Redesigning an antibody Fv against a DUF4351 domain-containing protein

The target is a DUF4351 domain-containing protein from Oscillatoriales, and the sequence shown may be one domain of it: MELSPLYLERLENATQQGIQQGQRLMVEGMLQAKFGEVDAELSAIIDPLLLIPPLDMSRLIYQLSREELLARVRNPN

The starting binder is an antibody Fv with a heavy chain (H:) and a light chain (L:), each numbered sequentially from its first residue: VH: EVQLQQSGAELVKPGASVKLSCTASGFNVRSNFVHWVKQRPEKGLEWIGRILAASGSAKYDPKFQDKATITADTSSNTAYLQLSSLTSEDTAVYYCAGERFLNLHYWGQGTTLTVSS VL: DIQMTQSPASLSASVGETVTITCRASGNIVKALAWYQQKQGKSPQLLVYNANNLEDGVPSRFSGSGSGTQYSLKINSLQPEDFGSYYCQHYDFPKYTFGGGTKLEIK

Modelled complex:
Amino acid sequence: MELSPLYLERLENATQQGIQQGQRLMVEGMLQAKFGEVDAELSAIIDPLLLIPPLDMSRLIYQLSREELLARVRNPN
Amino acid sequence: EVQLQQSGAELVKPGASVKLSCTASGFNVRSNFVHWVKQRPEKGLEWIGRILAASGSAKYDPKFQDKATITADTSSNTAYLQLSSLTSEDTAVYYCAGERFLNLHYWGQGTTLTVSS
Amino acid sequence: DIQMTQSPASLSASVGETVTITCRASGNIVKALAWYQQKQGKSPQLLVYNANNLEDGVPSRFSGSGSGTQYSLKINSLQPEDFGSYYCQHYDFPKYTFGGGTKLEIK
């Protein structure tokens, strides 16, 4: 009996959720390591940061001051 | 919709100073980086520097450190580029650009500066 | 400071051809490389970032590649609207640096 299409879809979804949660924990760790506390302002930029290429996301966190980082991610829209 | 509207063409004499403006709509100058880029006739693009008004700091390419001053006025949502001690080498089109995630996504139309005796 | 050497300085090609523009960095820039297009009399526009990510709305005939110190922009099936100037740009600390540009002329 081959695996059902529904089971394969659920497995892929769970894998992607695990990857996304791992990436979130890494971003939170990077912010905490650099700025000490991940307050409400920093927490609010995590999801936007997760949408950009990992190298550029790392550059933003590595290079920028707190104010510069918040400014680059909090674009008005 | 983001729009960066730059001030009009300038004709100035050597030794003078000039202040170019870049007024934004749909893009908040207080909380977003604004960059300035120089393009001389038939030459390439040169990055001058950037400002974030909320932090009060501007950063420059070292070659423009003594030539350019970048400022912003959050009440008018406008960034400025001031150029001092003008020479013929300053004759160029100057662009302002709005940054998103390290890249220059939004551009003004350019301001032509001509320095002529 | 990173210097960007872009080649060729000018290039003529016919509609339908494939062209490649290259950019060499003086040190490893780890894909902190963007490509901009500037059509005659217009402001530059972002085409590619992080070496190979295509900006939304840019035709799929454009592609970027490279790593380390060597990067390229490829334009497949050249169209009349593709003529103009192309610039690579390093955008990592300590400053942004443009390449010298490539003027693409359509025969």
């Amino acid at each position: 009996m081959e695996l059902s299409p529904l089971y394969l879809e659920r497995l892929e979804n769970a894998t992607q959720q695990g990857i996304q949660q791992g990436q979130r924990l890494m971003v939170e760790g990077m912010l905490q390591a650099k700025f000490g506390e991940v307050d409400a302002e920093l927490s609010a930029i995590i999801d936007p940061l997760l949408l950009i290429p990992p190298l550029d996301m790392s550059r933003l966190i590595y290079q920028l001051s707190r104010e510069e980082l918040l400014a680059r991610v909090r674009n008005p829209n | 919709e983001v729009q960066l509207q730059q001030s009009g063409a300038e004709l100035v004499k050597p030794g003078a100073s000039v202040k170019l403006s870049c007024t934004a709509s749909g893009f908040n100058v207080r909380s977003n980086f604004v960059h300035w880029v120089k393009q001389r006739p038939e030459k390439g693009l040169e990055w001058i520097g950037r400002i974030l008004a909320a932090s009060g700091s501007a950063k420059y390419d070292p070659k423009f450190q003594d030539k350019a001053t970048i400022t912003a006025d959050t009440s008018s949502n406008t960034a400025y580029l001031q150029l001092s001690s003008l020479t013929s080498e300053d004759t160029a089109v100057y662009y302002c650009a709005g940054e998103r995630f390290l890249n220059l996504h939004y551009w003004g139309q350019g301001t032509t500066l001509t320095v002529s005796s | 400071d990173i210097q960007m050497t872009q080649s060729p300085a000018s290039l003529s090609a016919s509609v339908g051809e494939t062209v490649t523009i290259t950019c060499r960095a003086s040190g490893n820039i780890v894909k902190a490389l963007a490509w901009y297009q500037q059509k005659q009399g217009k402001s530059p526009q972002l085409l590619v970032y992080n070496a190979n990510n295509l900006e939304d709305g840019v035709p799929s005939r454009f592609s970027g590649s490279g790593s380390g110190t060597q990067y390229s922009l490829k334009i497949n099936s050249l169209q009349p609207e593709d003529f103009g100037s192309y610039y690579c740009q390093h955008y990592d600390f300590p400053k942004y640096t443009f390449g010298g540009g490539t003027k693409l002329e359509i025969k």

Every structure and every verdict on binding below comes from computation; nothing here has been measured at the bench.

Q: Is H:G26S + L:A32L predicted to weaken the interaction between the binder and the target? H:Gly26, in CDR-H1, only grazes the target's Pro76. L:Ala32, in CDR-L1, rests against the target's Arg59.

A: Yes, by a wide margin. The modelled complex no longer settles into a placement worth trusting, so there are no new contacts to read. Leucine is much bulkier than alanine and may not fit beside Arg59, but the two mutations came together and neither can be blamed alone. The starting design remains the working design.

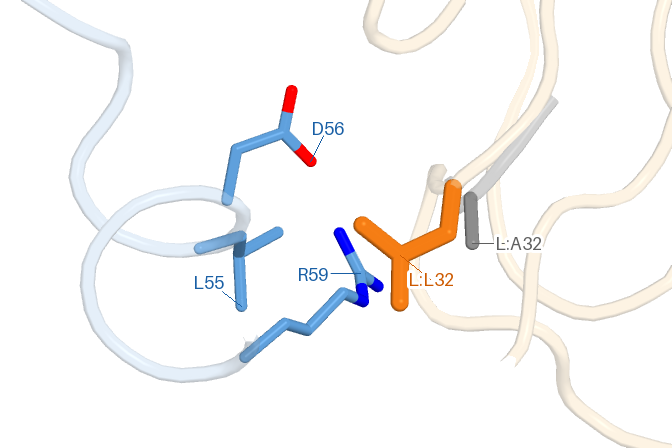
The L:A32L mutation laid onto the earlier design's pose, with the old side chain in gray, the new one in orange and the target's Leu55, Asp56 and Arg59 in blue. In every panel, a dashed line is a polar contact in that particular model; the text follows the consensus of the predictions, so the two can differ.

Q: Is the L:Y96R candidate worth synthesizing if the goal is tighter predicted binding? L:Tyr96 sits in CDR-L3, where it makes only slight contact with the target's Arg72.

A: No, it is predicted to bind far worse. The model finds no dependable arrangement of the two partners. The mutation trades an aromatic ring for a positive charge near the target's own positive Arg72, and either change could hurt. Still, so slight a contact doesn't explain so large a drop. The working design is unchanged.

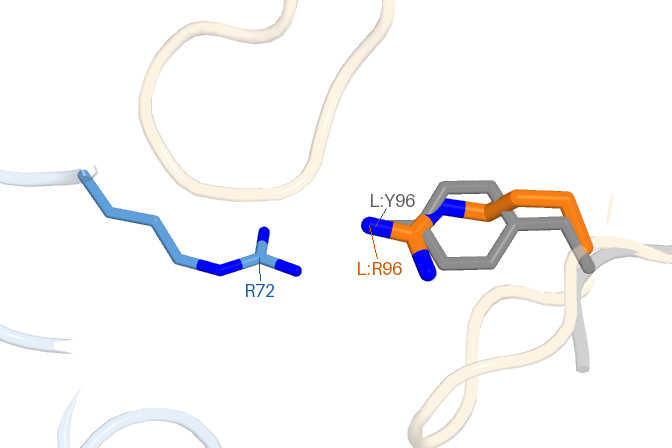
The L:Y96R mutation laid onto the earlier design's pose, near the target's Arg72.

Q: Is H:F27D + H:L52H tolerated without loss of predicted affinity? H:Phe27, in CDR-H1, just brushes the target's Pro76. H:Leu52, in CDR-H2, lies against the target's Glu68 and Ala71.

A: No, much of the predicted affinity is lost, and the binder's position on the target becomes too uncertain to interpret. Both mutations replace a greasy side chain with a more polar one, which probably suits Pro76 and Ala71 less well. The pair can't be separated here. The working design stays as it was.

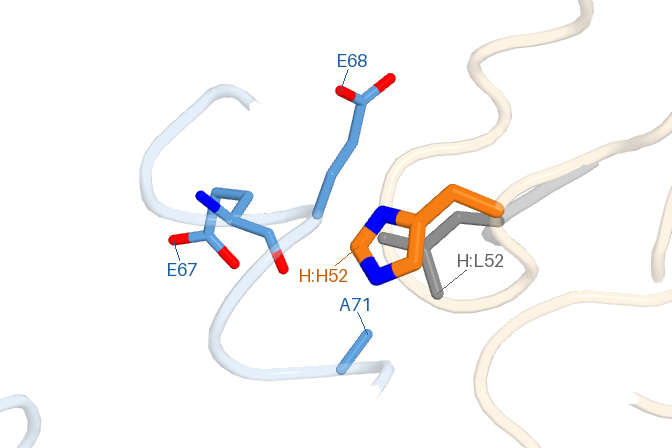
The H:L52H mutation laid onto the earlier design's pose, with the target's Glu67, Glu68 and Ala71.

Q: Does H:Y106W + L:Y96M sacrifice predicted binding strength? H:Tyr106, in CDR-H3, has no lasting contact with the target. L:Tyr96 is the CDR-L3 residue that lightly touches the target's Arg72.

A: Yes, a great deal of it is expected to go. Again the model can't place the binder with any assurance. L:Tyr96 has now been replaced by a charged residue and by an uncharged one, and both candidates score far worse. Loss of the aromatic ring is common to both, though H:Y106W may share the blame here. The working design is kept.

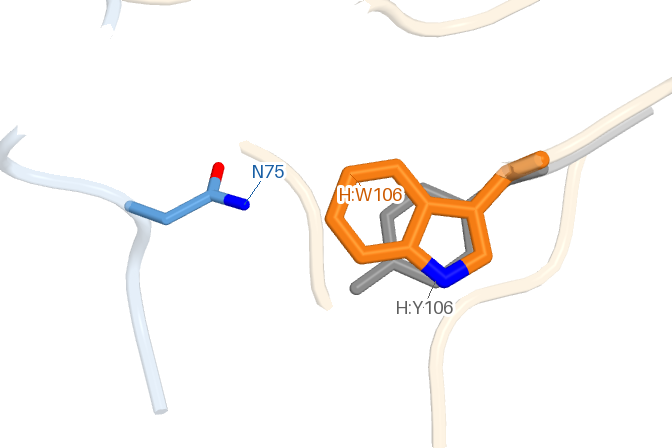
The H:Y106W mutation laid onto the earlier design's pose, near the target's Asn75.

Q: Is L:K31G + L:D92S predicted to weaken the interaction? L:Lys31, in CDR-L1, packs against the target's Leu55. L:Asp92, in CDR-L3, forms a salt bridge with the target's Arg59 and a hydrogen bond to its Gln63.

A: No, the interaction is predicted to tighten. The backbone of L:Gly31 now hydrogen-bonds to Arg59, and the backbone of L:Ser92 to Gln63. On the heavy chain, H:Phe33 moves from Arg72 to Leu64, H:Ser55 and H:Ser57 reach Glu68, and H:Glu99 gives up its salt bridge with Arg72. Two salt bridges disappear and the prediction still improves. One inference is that the new backbone and heavy-chain contacts compensate, but the contacts don't settle it, and the two mutations share the credit. Both are carried into the new working design.

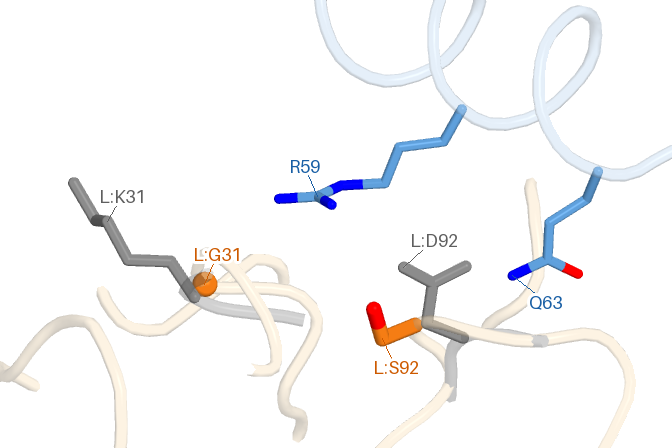
The L:K31G and L:D92S mutations with the old binder laid onto the new pose, near the target's Arg59 and Gln63.

Q: Is the H:S31F + H:F101R candidate worth synthesizing for tighter predicted binding? H:Ser31, in CDR-H1, packs on the target's Asn75 and hydrogen-bonds to its backbone. H:Phe101, in CDR-H3, covers the target's Ile52, Pro53, Asp56 and Leu60.

A: No, it is predicted to bind far worse, with no reliable pose to examine. Arginine probably puts a charge where Ile52, Pro53 and Leu60 favor a greasy partner. Phenylalanine at H:31 also can't repeat serine's side-chain hydrogen bond, so the cause remains shared. The working design doesn't change.

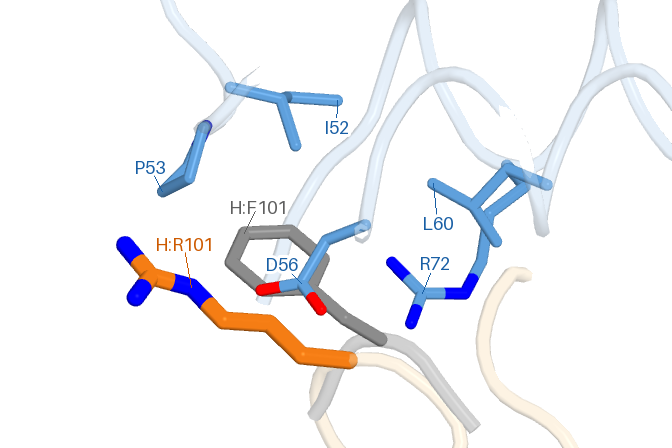
The H:F101R mutation with the target's Ile52, Pro53, Asp56, Leu60 and Arg72.

Q: Is H:L102I + L:Y91R tolerated without loss of predicted affinity? H:Leu102, in CDR-H3, packs on the target's Arg59, Leu60 and Gln63. L:Tyr91, in CDR-L3, makes a hydrogen bond to Gln63 through its backbone.

A: No, the predicted loss is large, and the modelled interface is too unsure to describe. L:Y91R adds a positive charge to a surface that already includes Arg59, which may be unfavorable. H:L102I looks milder on paper, but this candidate can't say which mutation matters. The working design holds.

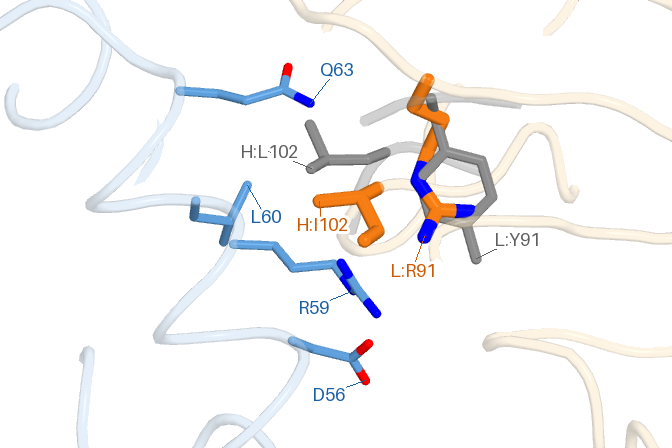
The H:L102I and L:Y91R mutations laid onto the earlier design's pose, with the target's Asp56, Arg59, Leu60 and Gln63.

Q: Does H:N32L + H:F101H sacrifice predicted binding strength? H:Asn32, in CDR-H1, hydrogen-bonds to the target's Asn77. H:Phe101 still covers Ile52, Pro53, Asp56 and Leu60.

A: Yes, heavily. The model offers no convincing pose. Histidine keeps an aromatic ring but is smaller and more polar than phenylalanine, so it likely covers the greasy patch less well. Leucine, for its part, can't replace asparagine's side-chain hydrogen bond. Either loss could contribute, and the working design stays put.

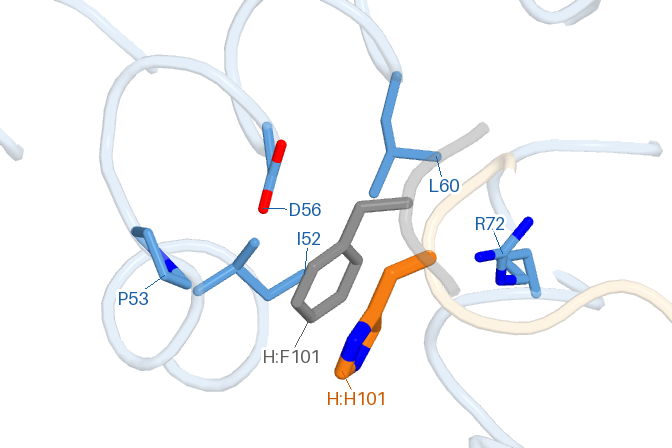
The H:F101H mutation with the target's Ile52, Pro53, Asp56, Leu60 and Arg72.

Q: Is H:N28L + L:Y91K predicted to weaken the interaction? H:Asn28, in CDR-H1, packs against the target's Asn77. L:Tyr91 contributes its backbone hydrogen bond to Gln63.

A: Yes, severely, and the complex can't be positioned with confidence. Leucine is a poor match in polarity for Asn77, while lysine, like the arginine tried earlier, brings a positive charge to L:91. Both attempts at L:91 had a partner mutation, so the position is suspect rather than proven sensitive. The working design is retained.

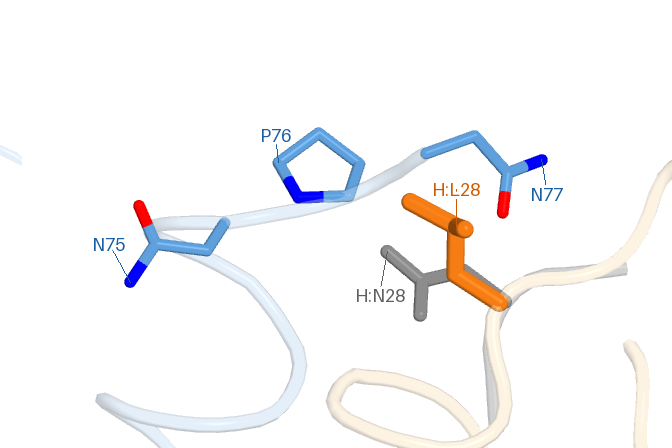
The H:N28L mutation laid onto the earlier design's pose, with the target's Asn75, Pro76 and Asn77.

Q: Is the L:N50Q candidate worth synthesizing for tighter predicted binding? L:Asn50, in CDR-L2, packs on the target's Leu55 and hydrogen-bonds to its Asp56 and Arg59.

A: No, it is predicted to bind far worse, and no trustworthy pose emerges. This is a single mutation, so the result belongs to it. Glutamine carries the same amide group on a longer side chain, which suggests that length matters at this spot. The working design remains in place.

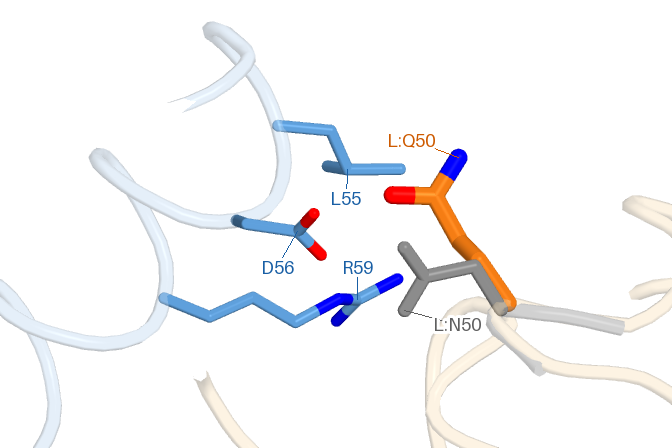
The L:N50Q mutation laid onto the earlier design's pose, with the target's Leu55, Asp56 and Arg59.

Q: Is H:G26K + L:N50E tolerated without loss of predicted affinity? H:Gly26 has no steady contact with the target in the working design. L:Asn50 has the packing and hydrogen bonds just described.

A: No, the predicted affinity falls sharply, again without a pose that can be relied on. Glutamate, like glutamine, is longer than asparagine, and it also brings a negative charge close to the target's Asp56. H:G26K may add to the harm, so the drop can't be pinned on L:N50E alone. The working design carries on.

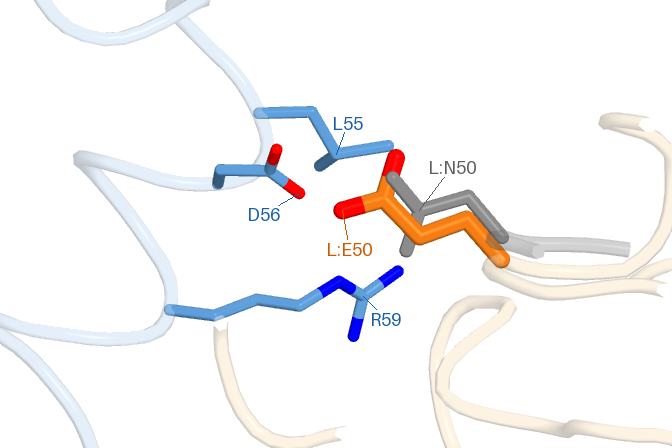
The L:N50E mutation with the target's Leu55, Asp56 and Arg59.

Q: Does H:L102I, on its own, sacrifice predicted binding strength? H:Leu102 packs on the target's Arg59, Leu60 and Gln63.

A: Yes, a large share of it, and the model loses its grip on how the partners meet. This isolates half of an earlier pair: H:L102I is enough to spoil the prediction without L:Y91R. Leucine and isoleucine are similarly greasy and the same size, so the difference in branching is the likeliest cause. The working design keeps its leucine.

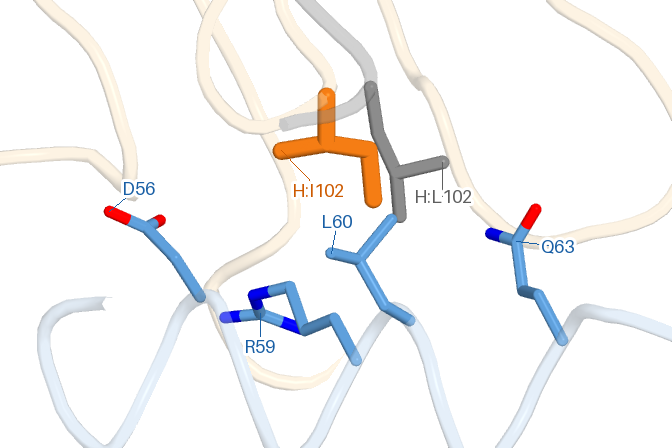
The H:L102I mutation laid onto the earlier design's pose, with the target's Asp56, Arg59, Leu60 and Gln63.

Q: Is H:S55A predicted to weaken the interaction? H:Ser55, in CDR-H2, packs against the target's Glu68.

A: No, the interaction is predicted to tighten. H:Ala55 still packs on Glu68, so the listed contact is the same before and after. Serine's hydroxyl had no recorded hydrogen bond to the target, and removing an unused polar group may be the gain. With only one mutation, the credit is clear even if the mechanism isn't. H:S55A joins the working design.

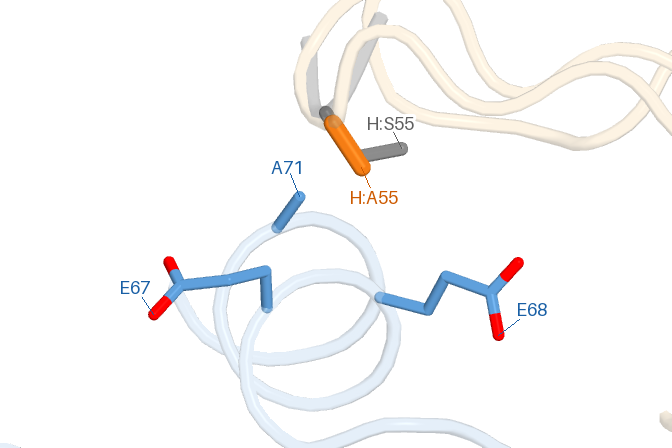
The H:S55A mutation with the target's Glu67, Glu68 and Ala71.

Q: Is the H:N32R + L:A32L candidate worth synthesizing for tighter predicted binding? H:Asn32 now makes only faint contact with the target's Arg72. L:Ala32 packs on Arg59.

A: No, it is predicted to bind far worse, and the pose is too doubtful to read. L:A32L has now appeared in two such candidates with different partners, which fits the idea that leucine is too bulky there. It is still not proof, since H:N32R also sets a positive charge near Arg72. The working design is untouched.

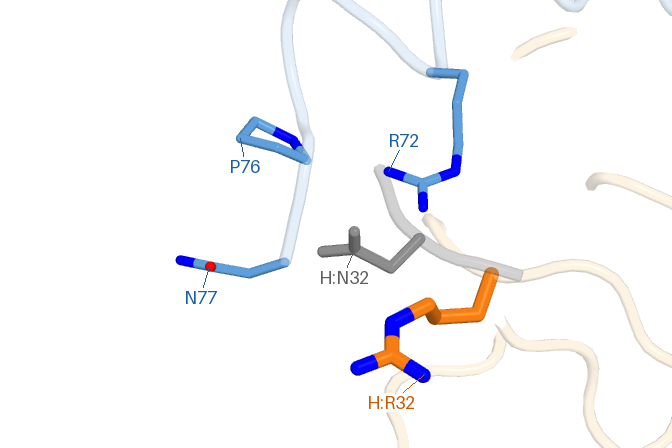
The H:N32R mutation with the target's Arg72, Pro76 and Asn77.

Q: Is H:L52I + L:F93E tolerated without loss of predicted affinity? H:Leu52 packs on the target's Glu68. L:Phe93, in CDR-L3, makes marginal contact with Gln63.

A: Yes, and the predicted affinity improves. H:Ile52 now packs on Glu68, Ala71 and Arg72, while L:Glu93 touches Gln63 as lightly as before. Nearby, H:Ala54 gains Ala71, H:Phe101 gains Arg72 and L:Pro94 gains Gln63, though H:Ser57 lets go of Glu68. The broader greasy packing at H:52 is a plausible reason, but L:F93E can't be ruled out as a contributor. Both mutations enter the working design.

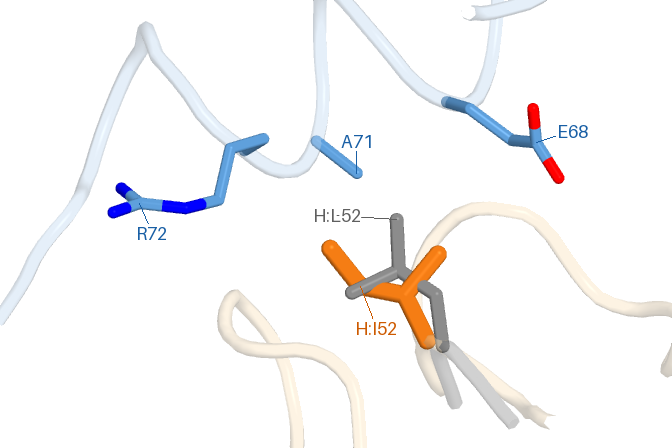
The H:L52I mutation with the target's Glu68, Ala71 and Arg72.

Q: Does H:F101Y + H:N103T sacrifice predicted binding strength? H:Phe101 packs on the target's Ile52, Asp56, Leu60 and Arg72. H:Asn103, also in CDR-H3, has no steady target contact.

A: No, strength is predicted to be about the same. H:Tyr101 keeps Ile52, Asp56 and Leu60, picks up Pro53 and drops Arg72, while H:Thr103 stays clear of the target. Tyrosine is also large and aromatic, which probably explains why it substitutes so well. With no predicted gain, the mutations are not carried forward.

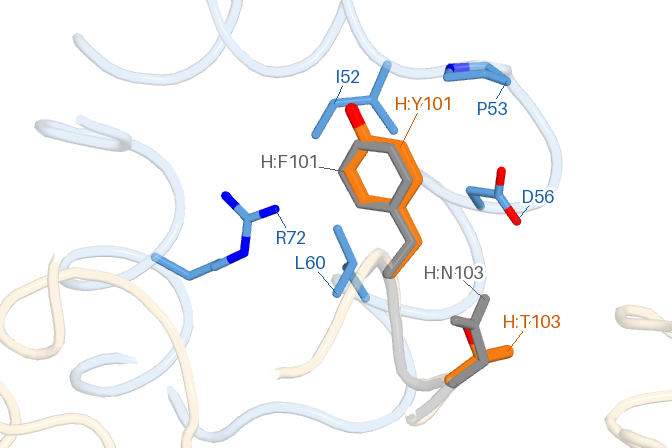
The H:F101Y and H:N103T mutations with the target's Ile52, Pro53, Asp56, Leu60 and Arg72.

Q: Is H:F101Y + L:E55A predicted to weaken the interaction? H:Phe101 has the same four contacts as before. L:Glu55, in CDR-L2, has no steady contact with the target.

A: No, the interaction is predicted to be essentially unaffected. H:Tyr101 holds all four of phenylalanine's contacts and adds Pro53, L:Ala55 stays out of contact, and L:Ala32 loses its packing on Arg59. The similar size and aromatic character of tyrosine again offer a likely reason. The working design stands without these mutations.

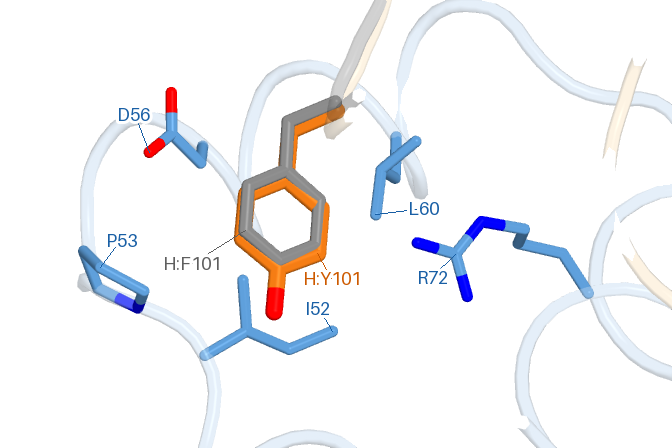
The H:F101Y mutation with the target's Ile52, Pro53, Asp56, Leu60 and Arg72.

The best design overall combines H:L52I + H:S55A + L:K31G + L:D92S + L:F93E. It is predicted to bind far better than the starting design, with moderate confidence in its modelled interface: VH: EVQLQQSGAELVKPGASVKLSCTASGFNVRSNFVHWVKQRPEKGLEWIGRIIAAAGSAKYDPKFQDKATITADTSSNTAYLQLSSLTSEDTAVYYCAGERFLNLHYWGQGTTLTVSS VL: DIQMTQSPASLSASVGETVTITCRASGNIVGALAWYQQKQGKSPQLLVYNANNLEDGVPSRFSGSGSGTQYSLKINSLQPEDFGSYYCQHYSEPKYTFGGGTKLEIK

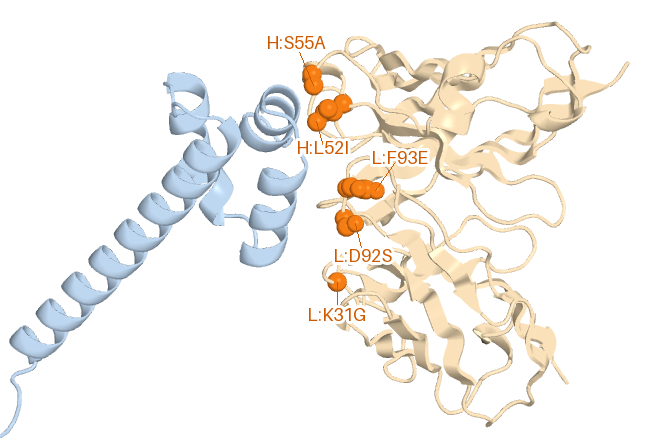
The whole final complex, with the target in pale blue, the binder in pale orange and the side chains that differ from the start as orange spheres.

What does this target want from a binder? In CDR-H3, the predictions favor a large aromatic residue at H:101 to cover Ile52, Asp56 and Leu60. Phenylalanine and tyrosine serve about equally, while arginine and histidine appear only in failing pairs. Next to it, H:102 should stay leucine, since isoleucine alone is predicted to be very costly.

In CDR-H2, the surface around Glu68 and Ala71 favors a greasy residue at H:52, with isoleucine part of an improved pair and histidine part of a failed one. Small, plain alanine is favored at H:55.

On the light chain, L:50 should stay asparagine, which reaches Leu55, Asp56 and Arg59; the longer glutamine fails alone. L:Tyr96 is also best kept, although its slight contact doesn't explain why. A small residue at L:32 looks safer than leucine. Glycine at L:31 and serine at L:92 are favored as a pair, so a salt bridge to Arg59 seems dispensable.

Avoid adding positive charge near Arg59 and Arg72: every such attempt, at H:32, H:101, L:91 and L:96, is predicted to do badly, though only the one at L:96 was tested alone. Be cautious too with CDR-H1 at H:26, H:27, H:28, H:31 and H:32, where every change tried sits in a failing pair and none has been judged by itself.